# Shaping a minibinder for a plant O-methyltransferase dimerisation domain

Our target was a plant O-methyltransferase dimerisation domain-containing protein from the lamiids, and the sequence used may represent just one domain of it.

Target sequence: MGPSANIQLPTQAEEERNCTYAMQLMSSSVLPVVLHSTIQLDVFEILAKDKATKLSALEIVSHMPNCKNPDAATMLDRMLYVLASYSLLDCSVVKEENGVMKRVYVLGTM

The site was mostly helical, with methionines, valines and leucines bordered by charged and polar residues. Facing it was a helical minibinder of 94 residues.

Starting binder: SESDIAKVLAKLFFIMLSEIKNLAKDFDGKDPDEFAKLFIENIIEQLKEIFGDDEELVEALEKALKNSKDLEESFKDHLLILHDVYALVKDANN

Predicted complex (target, then binder):
Amino acid sequence: MGPSANIQLPTQAEEERNCTYAMQLMSSSVLPVVLHSTIQLDVFEILAKDKATKLSALEIVSHMPNCKNPDAATMLDRMLYVLASYSLLDCSVVKEENGVMKRVYVLGTM
Amino acid sequence: SESDIAKVLAKLFFIMLSEIKNLAKDFDGKDPDEFAKLFIENIIEQLKEIFGDDEELVEALEKALKNSKDLEESFKDHLLILHDVYALVKDANN
């Protein structure tokens, strides 16, 4: 029962915190990338035209003249959700007839 | 064995950053769960090369990586967002 028995405790809990923190540091760089790209895509201008109306990602994509990607709404929705997690947009959830949940967005109150 | 927490954290960060860049080159938007498995496996291989003499540290890191749902989900979200940005911006610029 020596004091040295407690000096080197590389615990799974410690390394889980290290892994999580490293991933959080890497992931924090996603916001500048998303913000830059959504500005390029005029997302904030599309939402600004009617601040009272919340739009889904699909509705926002419909205002993009050169978007040919059939998965664009799904892709944009992930980016919009990042913006909402930083309060740049406000996100609400609407339930469709088939029980599927749909996110809708409006400019945040910042 | 002694581990410098800051040294371990720095190595983890750079390995993860390097590996997500490598996997993003091959990612086409499909099968993110498979890419998450590759991410974890490749990180573990690199950690064994760097810290191989410290078997206790490597075992703890391997268990931490394999058991972390939060890490897998964070990687998948990051990978998908990078793909989304590339795909949507490319279309808009054409």

Every structure and every change in binding described here was predicted, and none was measured. Each variant was compared with the parent, the best design up to that point, and all replacements were in the binder.

## 1. F13Y + K21F

F13Y + K21F outperformed the starting design in silico. In the binder's first helix, Tyr13 kept the old phenylalanine's contacts with target Leu25 and Met26. Lys21 had lacked a steady partner, whereas Phe21 reached target Val33. That added hydrophobic contact may have helped, though the replacements were not tested separately. This variant became the parent.

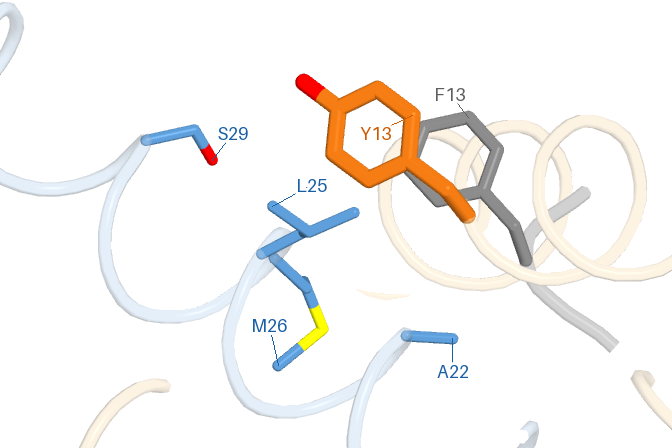
F13Y near target Leu25, Met26 and Ser29, with the old side chain gray, the new one orange and target residues blue. Dashes in these pictures mark polar contacts in a single prediction; the discussion ignores those that don't recur across predictions.

## 2. Y13A + L17Q + L57A

Y13A + L17Q + L57A was predicted to weaken binding greatly. No reliable complex emerged. In the parent, Tyr13 had covered target Leu25 and Met26, Leu17 had grazed Met26 and Ser29, and Leu57, in the third helix, had met target Glu15. Trimming two large side chains to alanine plausibly removed too much packing.

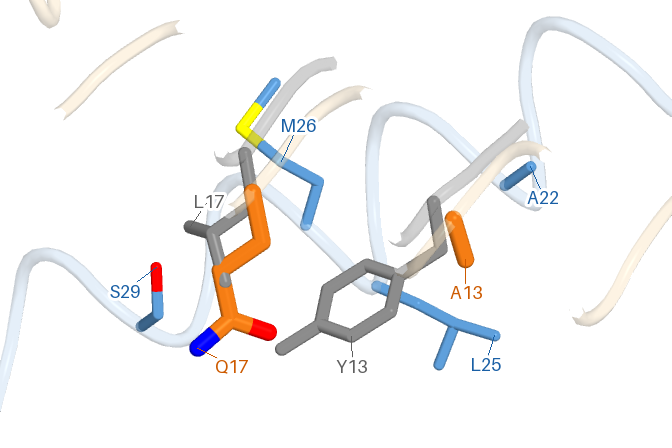
Y13A and L17Q with target Ala22, Leu25, Met26 and Ser29.

## 3. A64S + L82M

With A64S + L82M, predicted binding was essentially unchanged. Ser64 stayed against target Glu16 and added a hydrogen bond to target Gln12, while Met82 lost the leucine's faint touch on target Val33. The extra bond brought no net benefit, and the parent stayed.

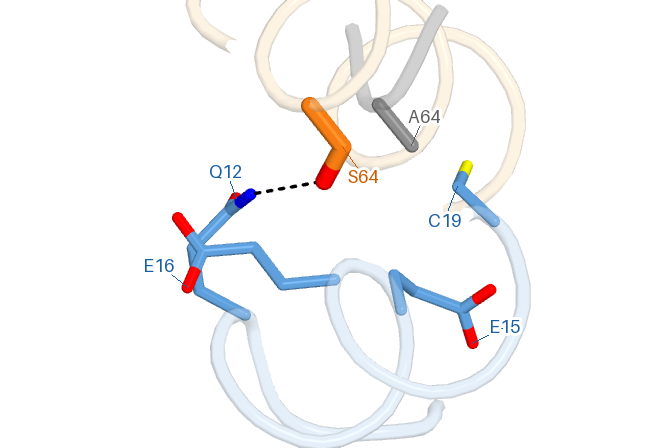
A64S among target Gln12, Glu15, Glu16 and Cys19.

## 4. L12Y + I20G + L65I

L12Y + I20G + L65I underperformed badly in silico. Its placement on the target was uncertain. Previously, binder Leu12 had rested on target Asn18 and Cys19, Ile20 on target Met26, and Leu65 on Cys19. Tyrosine may have crowded the first spot, while glycine removed a side chain and probably destabilised the helix.

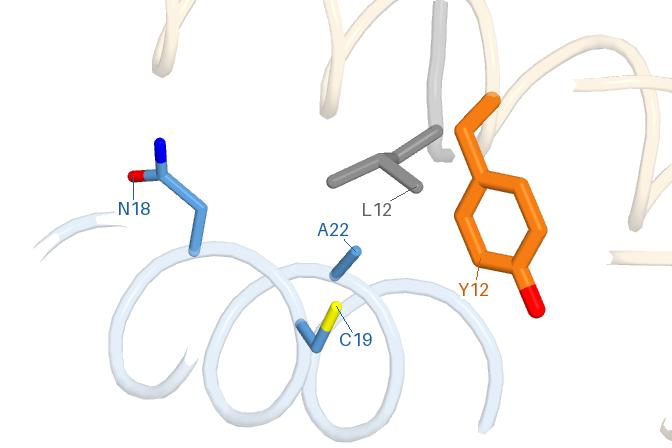
L12Y, laid onto the parent's pose, beside target Asn18, Cys19 and Ala22.

## 5. Y13M + A87W

Y13M + A87W was predicted to weaken binding sharply. No convincing complex formed. Methionine replaced the ring covering target Leu25 and Met26, and tryptophan replaced a small fourth-helix residue touching target Met75. Either the missing ring or the added bulk could have been responsible.

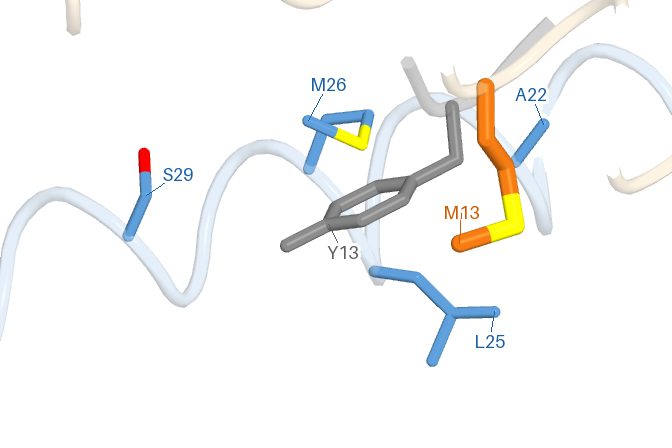
Y13M facing target Ala22, Leu25, Met26 and Ser29.

## 6. L9I + A60L + K63N

L9I + A60L + K63N performed about like the parent in silico. Binder Ile9 held target Tyr21 and Ala22 but exchanged Leu25 for Asn18. Leu60 added target Thr11 to the alanine's contacts, while Asn63 largely withdrew from target Gln12. Contacts shifted without an evident advantage, so nothing was carried forward.

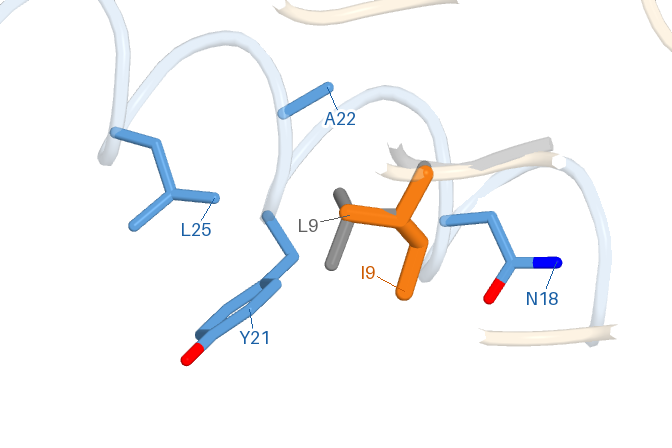
L9I with target Asn18, Tyr21, Ala22 and Leu25.

## 7. L9I + H78L + V85A

L9I + H78L + V85A was predicted to strengthen binding. Ile9 shifted as before. In the fourth helix, Leu78 gave up the histidine's hydrogen bond to target Ser27 but stayed against Ser27 and Val30. Ala85 kept only target Met79, releasing Val33, Val34 and Ser37.

Elsewhere, binder Val89 reached target Gln40 and Leu41, and Tyr13 hydrogen-bonded to target Ser29. Perhaps less bulk at position 85 let the helix settle differently. All three replacements entered the parent.

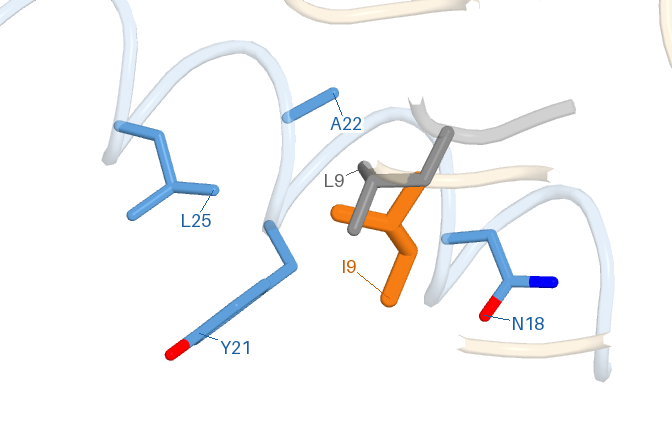
L9I alongside target Asn18, Tyr21, Ala22 and Leu25.

## 8. I9E + Y13F + A92P

I9E + Y13F + A92P fell far below the parent in silico. No dependable pose was found. Glutamate introduced charge where isoleucine had met target Asn18, Tyr21 and Ala22, phenylalanine lacked the hydroxyl for target Ser29, and proline risked distorting the fourth helix near target Leu41. Since the starting design had accommodated Phe13, the other two were likelier causes.

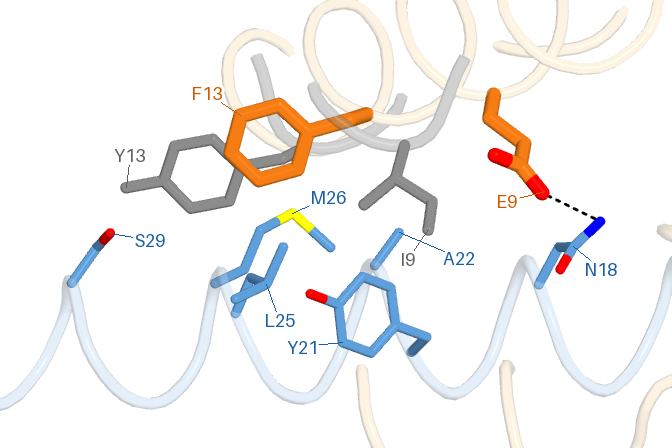
Y13F and I9E with target Asn18, Tyr21, Ala22, Leu25, Met26 and Ser29.

## 9. A60K + A64I + L82I

For A60K + A64I + L82I, the prediction was weaker binding. Lys60 hydrogen-bonded to the backbone of target Pro10, and Ile64 spread from target Glu16 onto Glu15 and Cys19. However, Ile82 loosened from target Val33, and binder Ile5, Leu12 and Phe39 each lost a contact. Extra bulk on the third helix may have disturbed packing elsewhere.

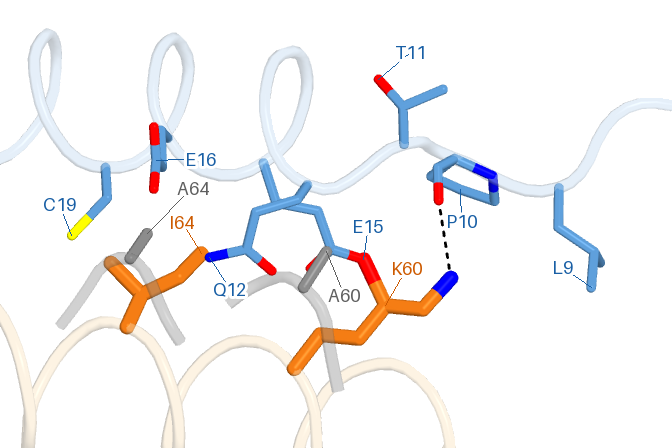
A64I and A60K near target Pro10, Thr11, Glu15, Glu16 and Cys19.

## 10. L71K + D91E + A92K

L71K + D91E + A92K outperformed the parent in silico. Lys71 preserved the leucine's packing on target Cys19 and Met23 and added a salt bridge to target Glu16. Glu91 kept its hydrogen bonds to the target's loop backbone at Lys68 and Asn69, and also leaned on Cys67 and Asn69.

Where Ala92 had hardly touched the target, Lys92 lay against Gln40 and Leu41 and paired with Asp42. Lysine probably suited both positions because its carbon chain can pack while its tip reaches an acid. This became the parent.

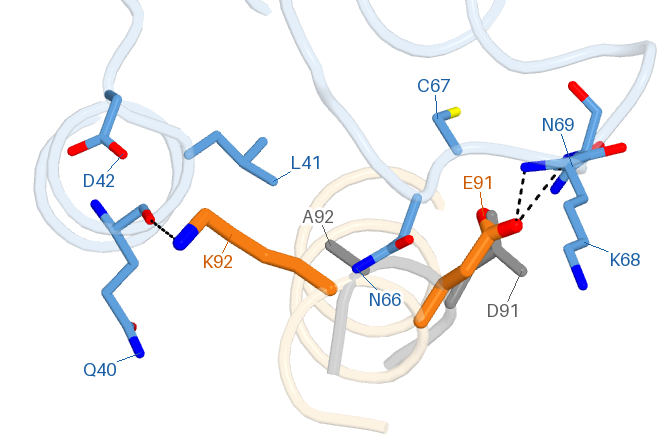
D91E and A92K beside target Gln40 to Asp42 and Asn66 to Asn69.

## 11. L78S + D84G

L78S + D84G was predicted to weaken binding. Binder Ser78 hydrogen-bonded to target Ser27 but lost Val30. Gly84 surrendered the salt bridge to target Arg78 and most of the contact with target Met75 and Met79. One hydrogen bond apparently could not offset these losses, and glycine may also have loosened the helix.

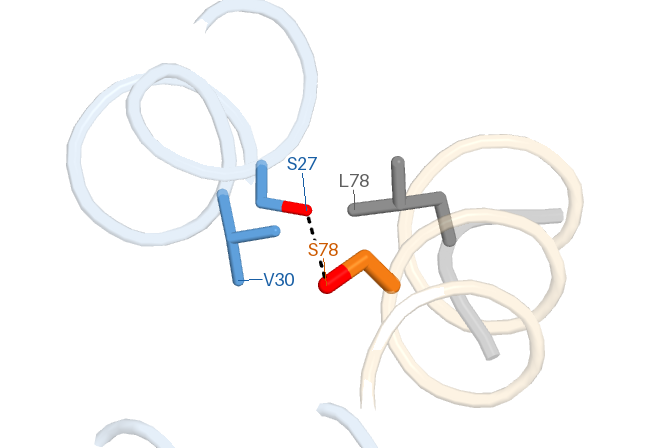
L78S with target Ser27 and Val30, the old binder laid onto the new pose.

## 12. I9V + L12F + L17V

I9V + L12F + L17V underperformed by a wide margin in silico. Val9 added target Ala22, Phe12 lost target Asn18, and Val17 moved from target Ser29 to Met26. Binder Ile5, Leu57 and Ala60 also lost interactions. The ring may have fitted poorly, but these modest shifts did not fully explain the drop.

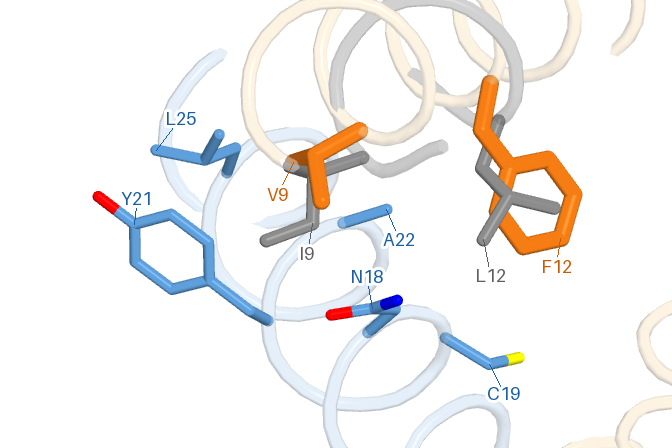
I9V and L12F with target Asn18, Cys19, Tyr21, Ala22 and Leu25.

## 13. L12H + L61M + L78F

Much weaker binding was predicted for L12H + L61M + L78F. The variant could not be placed reliably. The leucines had respectively met target Asn18, Cys19 and Ala22; Glu15; and Ser27 and Val30. Rigid rings may have fitted poorly, although histidine had been accommodated at binder position 78 earlier.

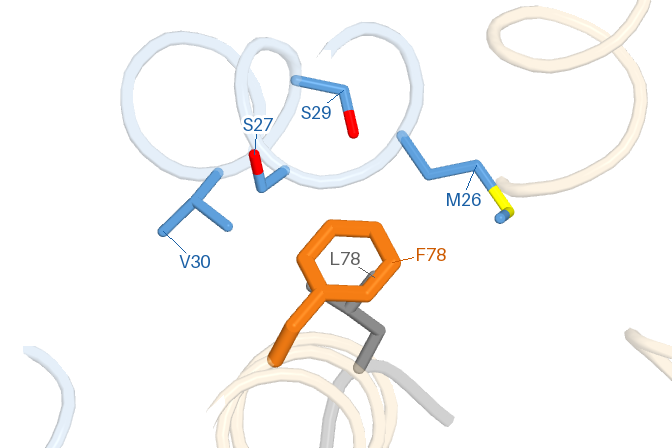
L78F opposite target Met26, Ser27, Ser29 and Val30.

## 14. L12W + M16Y + E91D

L12W + M16Y + E91D severely underperformed in silico. It yielded no trustworthy complex. Two large rings replaced residues that had shared target Ala22, suggesting crowding. Asp91 shortened the side chain facing the target loop, but earlier parents had carried it, making it a less likely cause.

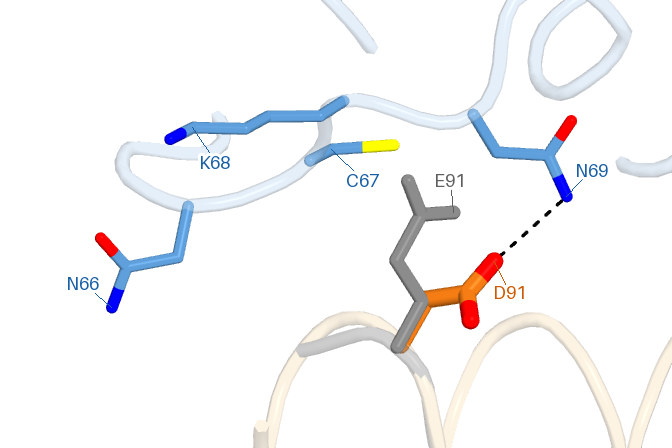
E91D beside target Asn66, Cys67, Lys68 and Asn69.

## 15. L17K + I20L + D84S

L17K + I20L + D84S was predicted to strengthen binding greatly. Lys17 stayed on target Ser29, and Leu20 on target Met26. Ser84 remained against target Met75 and Met79, trading the salt bridge to target Arg78 for a hydrogen bond. Binder Phe21 and Ala87 each gained a contact.

A small neutral residue might sit more comfortably beside two methionines than a charged one, but the contacts alone did not explain so large a gain. All three replacements were kept.

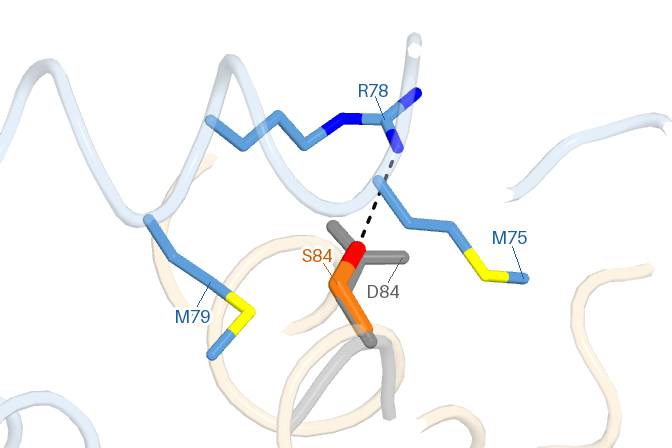
D84S among target Met75, Arg78 and Met79.

## 16. H83W + L88F

H83W + L88F lagged far behind the parent in silico. Trp83 engaged target Met75 more fully. Phe88 kept target Leu41, Ala72, Met75 and Leu76 and added Met64, Cys67 and Met79. Yet binder Ser84, Ala87 and Glu91 each lost a packing partner, suggesting that the larger rings displaced their neighbours.

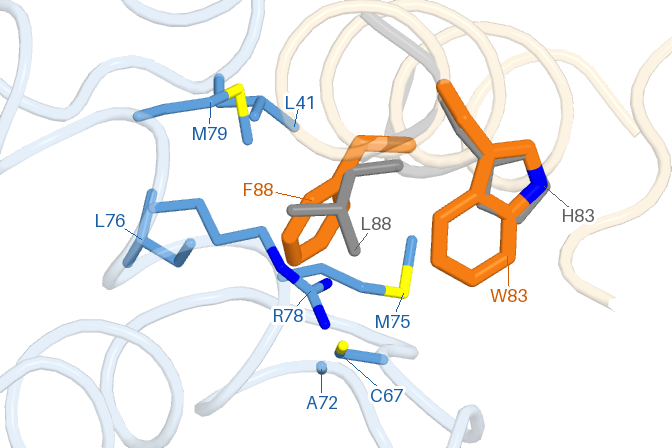
L88F and H83W with target Leu41, Cys67, Ala72, Met75, Leu76 and Met79.

## 17. L61I + K63S + S84T

L61I + K63S + S84T was predicted to weaken binding substantially. Ile61 still met target Glu15, but Ser63 only brushed target Gln12. Thr84 kept both target methionines while losing the hydrogen bond to target Arg78, and binder Ala85 and Ala87 lost their methionine contacts. Threonine's branch may have been awkward in this space.

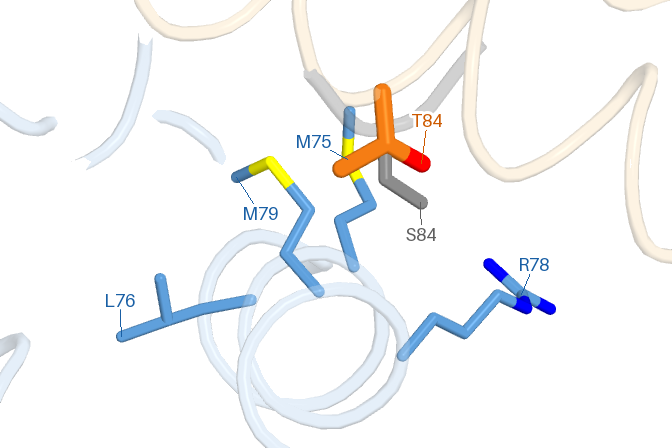
S84T with target Met75, Leu76, Arg78 and Met79.

## 18. L20F + E56D + A85I

L20F + E56D + A85I underperformed in silico. Phe20 remained on target Met26, and Asp56 came just within reach of target Leu9. Ile85 regained target Val33, Val34 and Ser37, but binder Met16, Lys17 and Phe21 each lost a contact. Added bulk may have shifted the first helix, and the parent stayed.

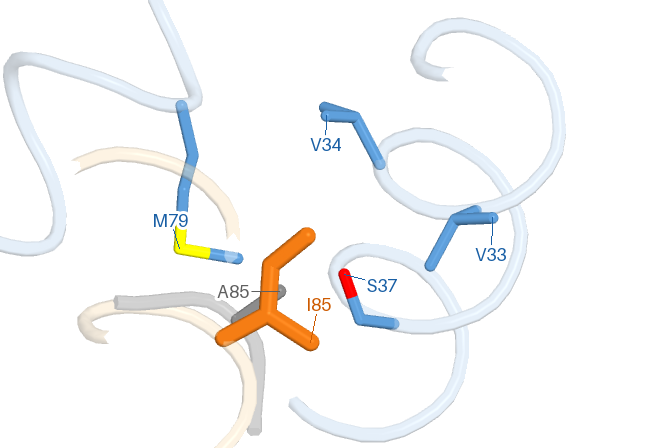
A85I facing target Val33, Val34, Ser37 and Met79.

## What this target wants from a binder

The best design was variant 15, which also carried the replacements from variants 1, 7 and 10. It far outperformed the start in silico, with a confidently modelled interface.

Final binder: SESDIAKVIAKLYFIMKSELFNLAKDFDGKDPDEFAKLFIENIIEQLKEIFGDDEELVEALEKALKNSKDKEESFKDLLLILHSAYALVKEKNN

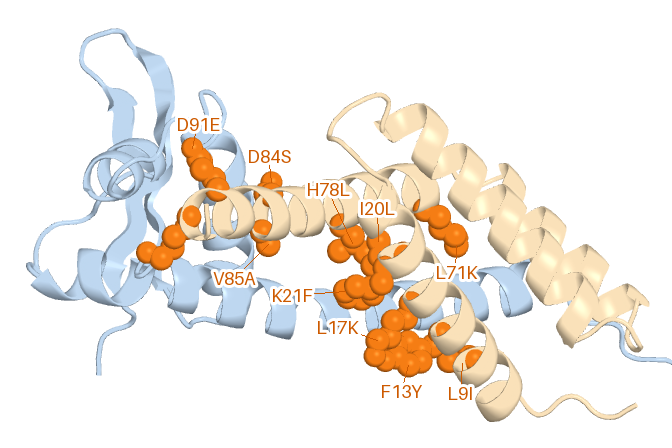
The final complex, target pale blue and binder pale orange, with side chains that differ from the start as orange spheres.

Because replacements came in groups, preferences at single positions remained inferences. On the binder's first helix, the predictions favored aliphatic or methionine side chains at Ile9, Leu12, Met16 and Leu20, spanning target Asn18 to Met26. They favored rings at Tyr13 and Phe21, over target Leu25, Met26 and Val33. The third helix contributed leucines and small alanines around target Glu15 to Cys19.

On the fourth helix, the predictions favored Leu78 against target Val30, Leu88 among target Leu41, Ala72 and Leu76, and small residues at 84, 85 and 87 beside target Met75 and Met79. Around the edges, they favored Lys71 and Lys92 opposite target Glu16 and Asp42, Glu91 against the loop backbone, and a Ser84 hydrogen bond to target Arg78.

They disfavored variants with rings at binder positions 12 or 88, glycine or proline in contacting helices, or no ring at position 13. Above all, they favored side chains that fitted without costing their neighbours contact with the target.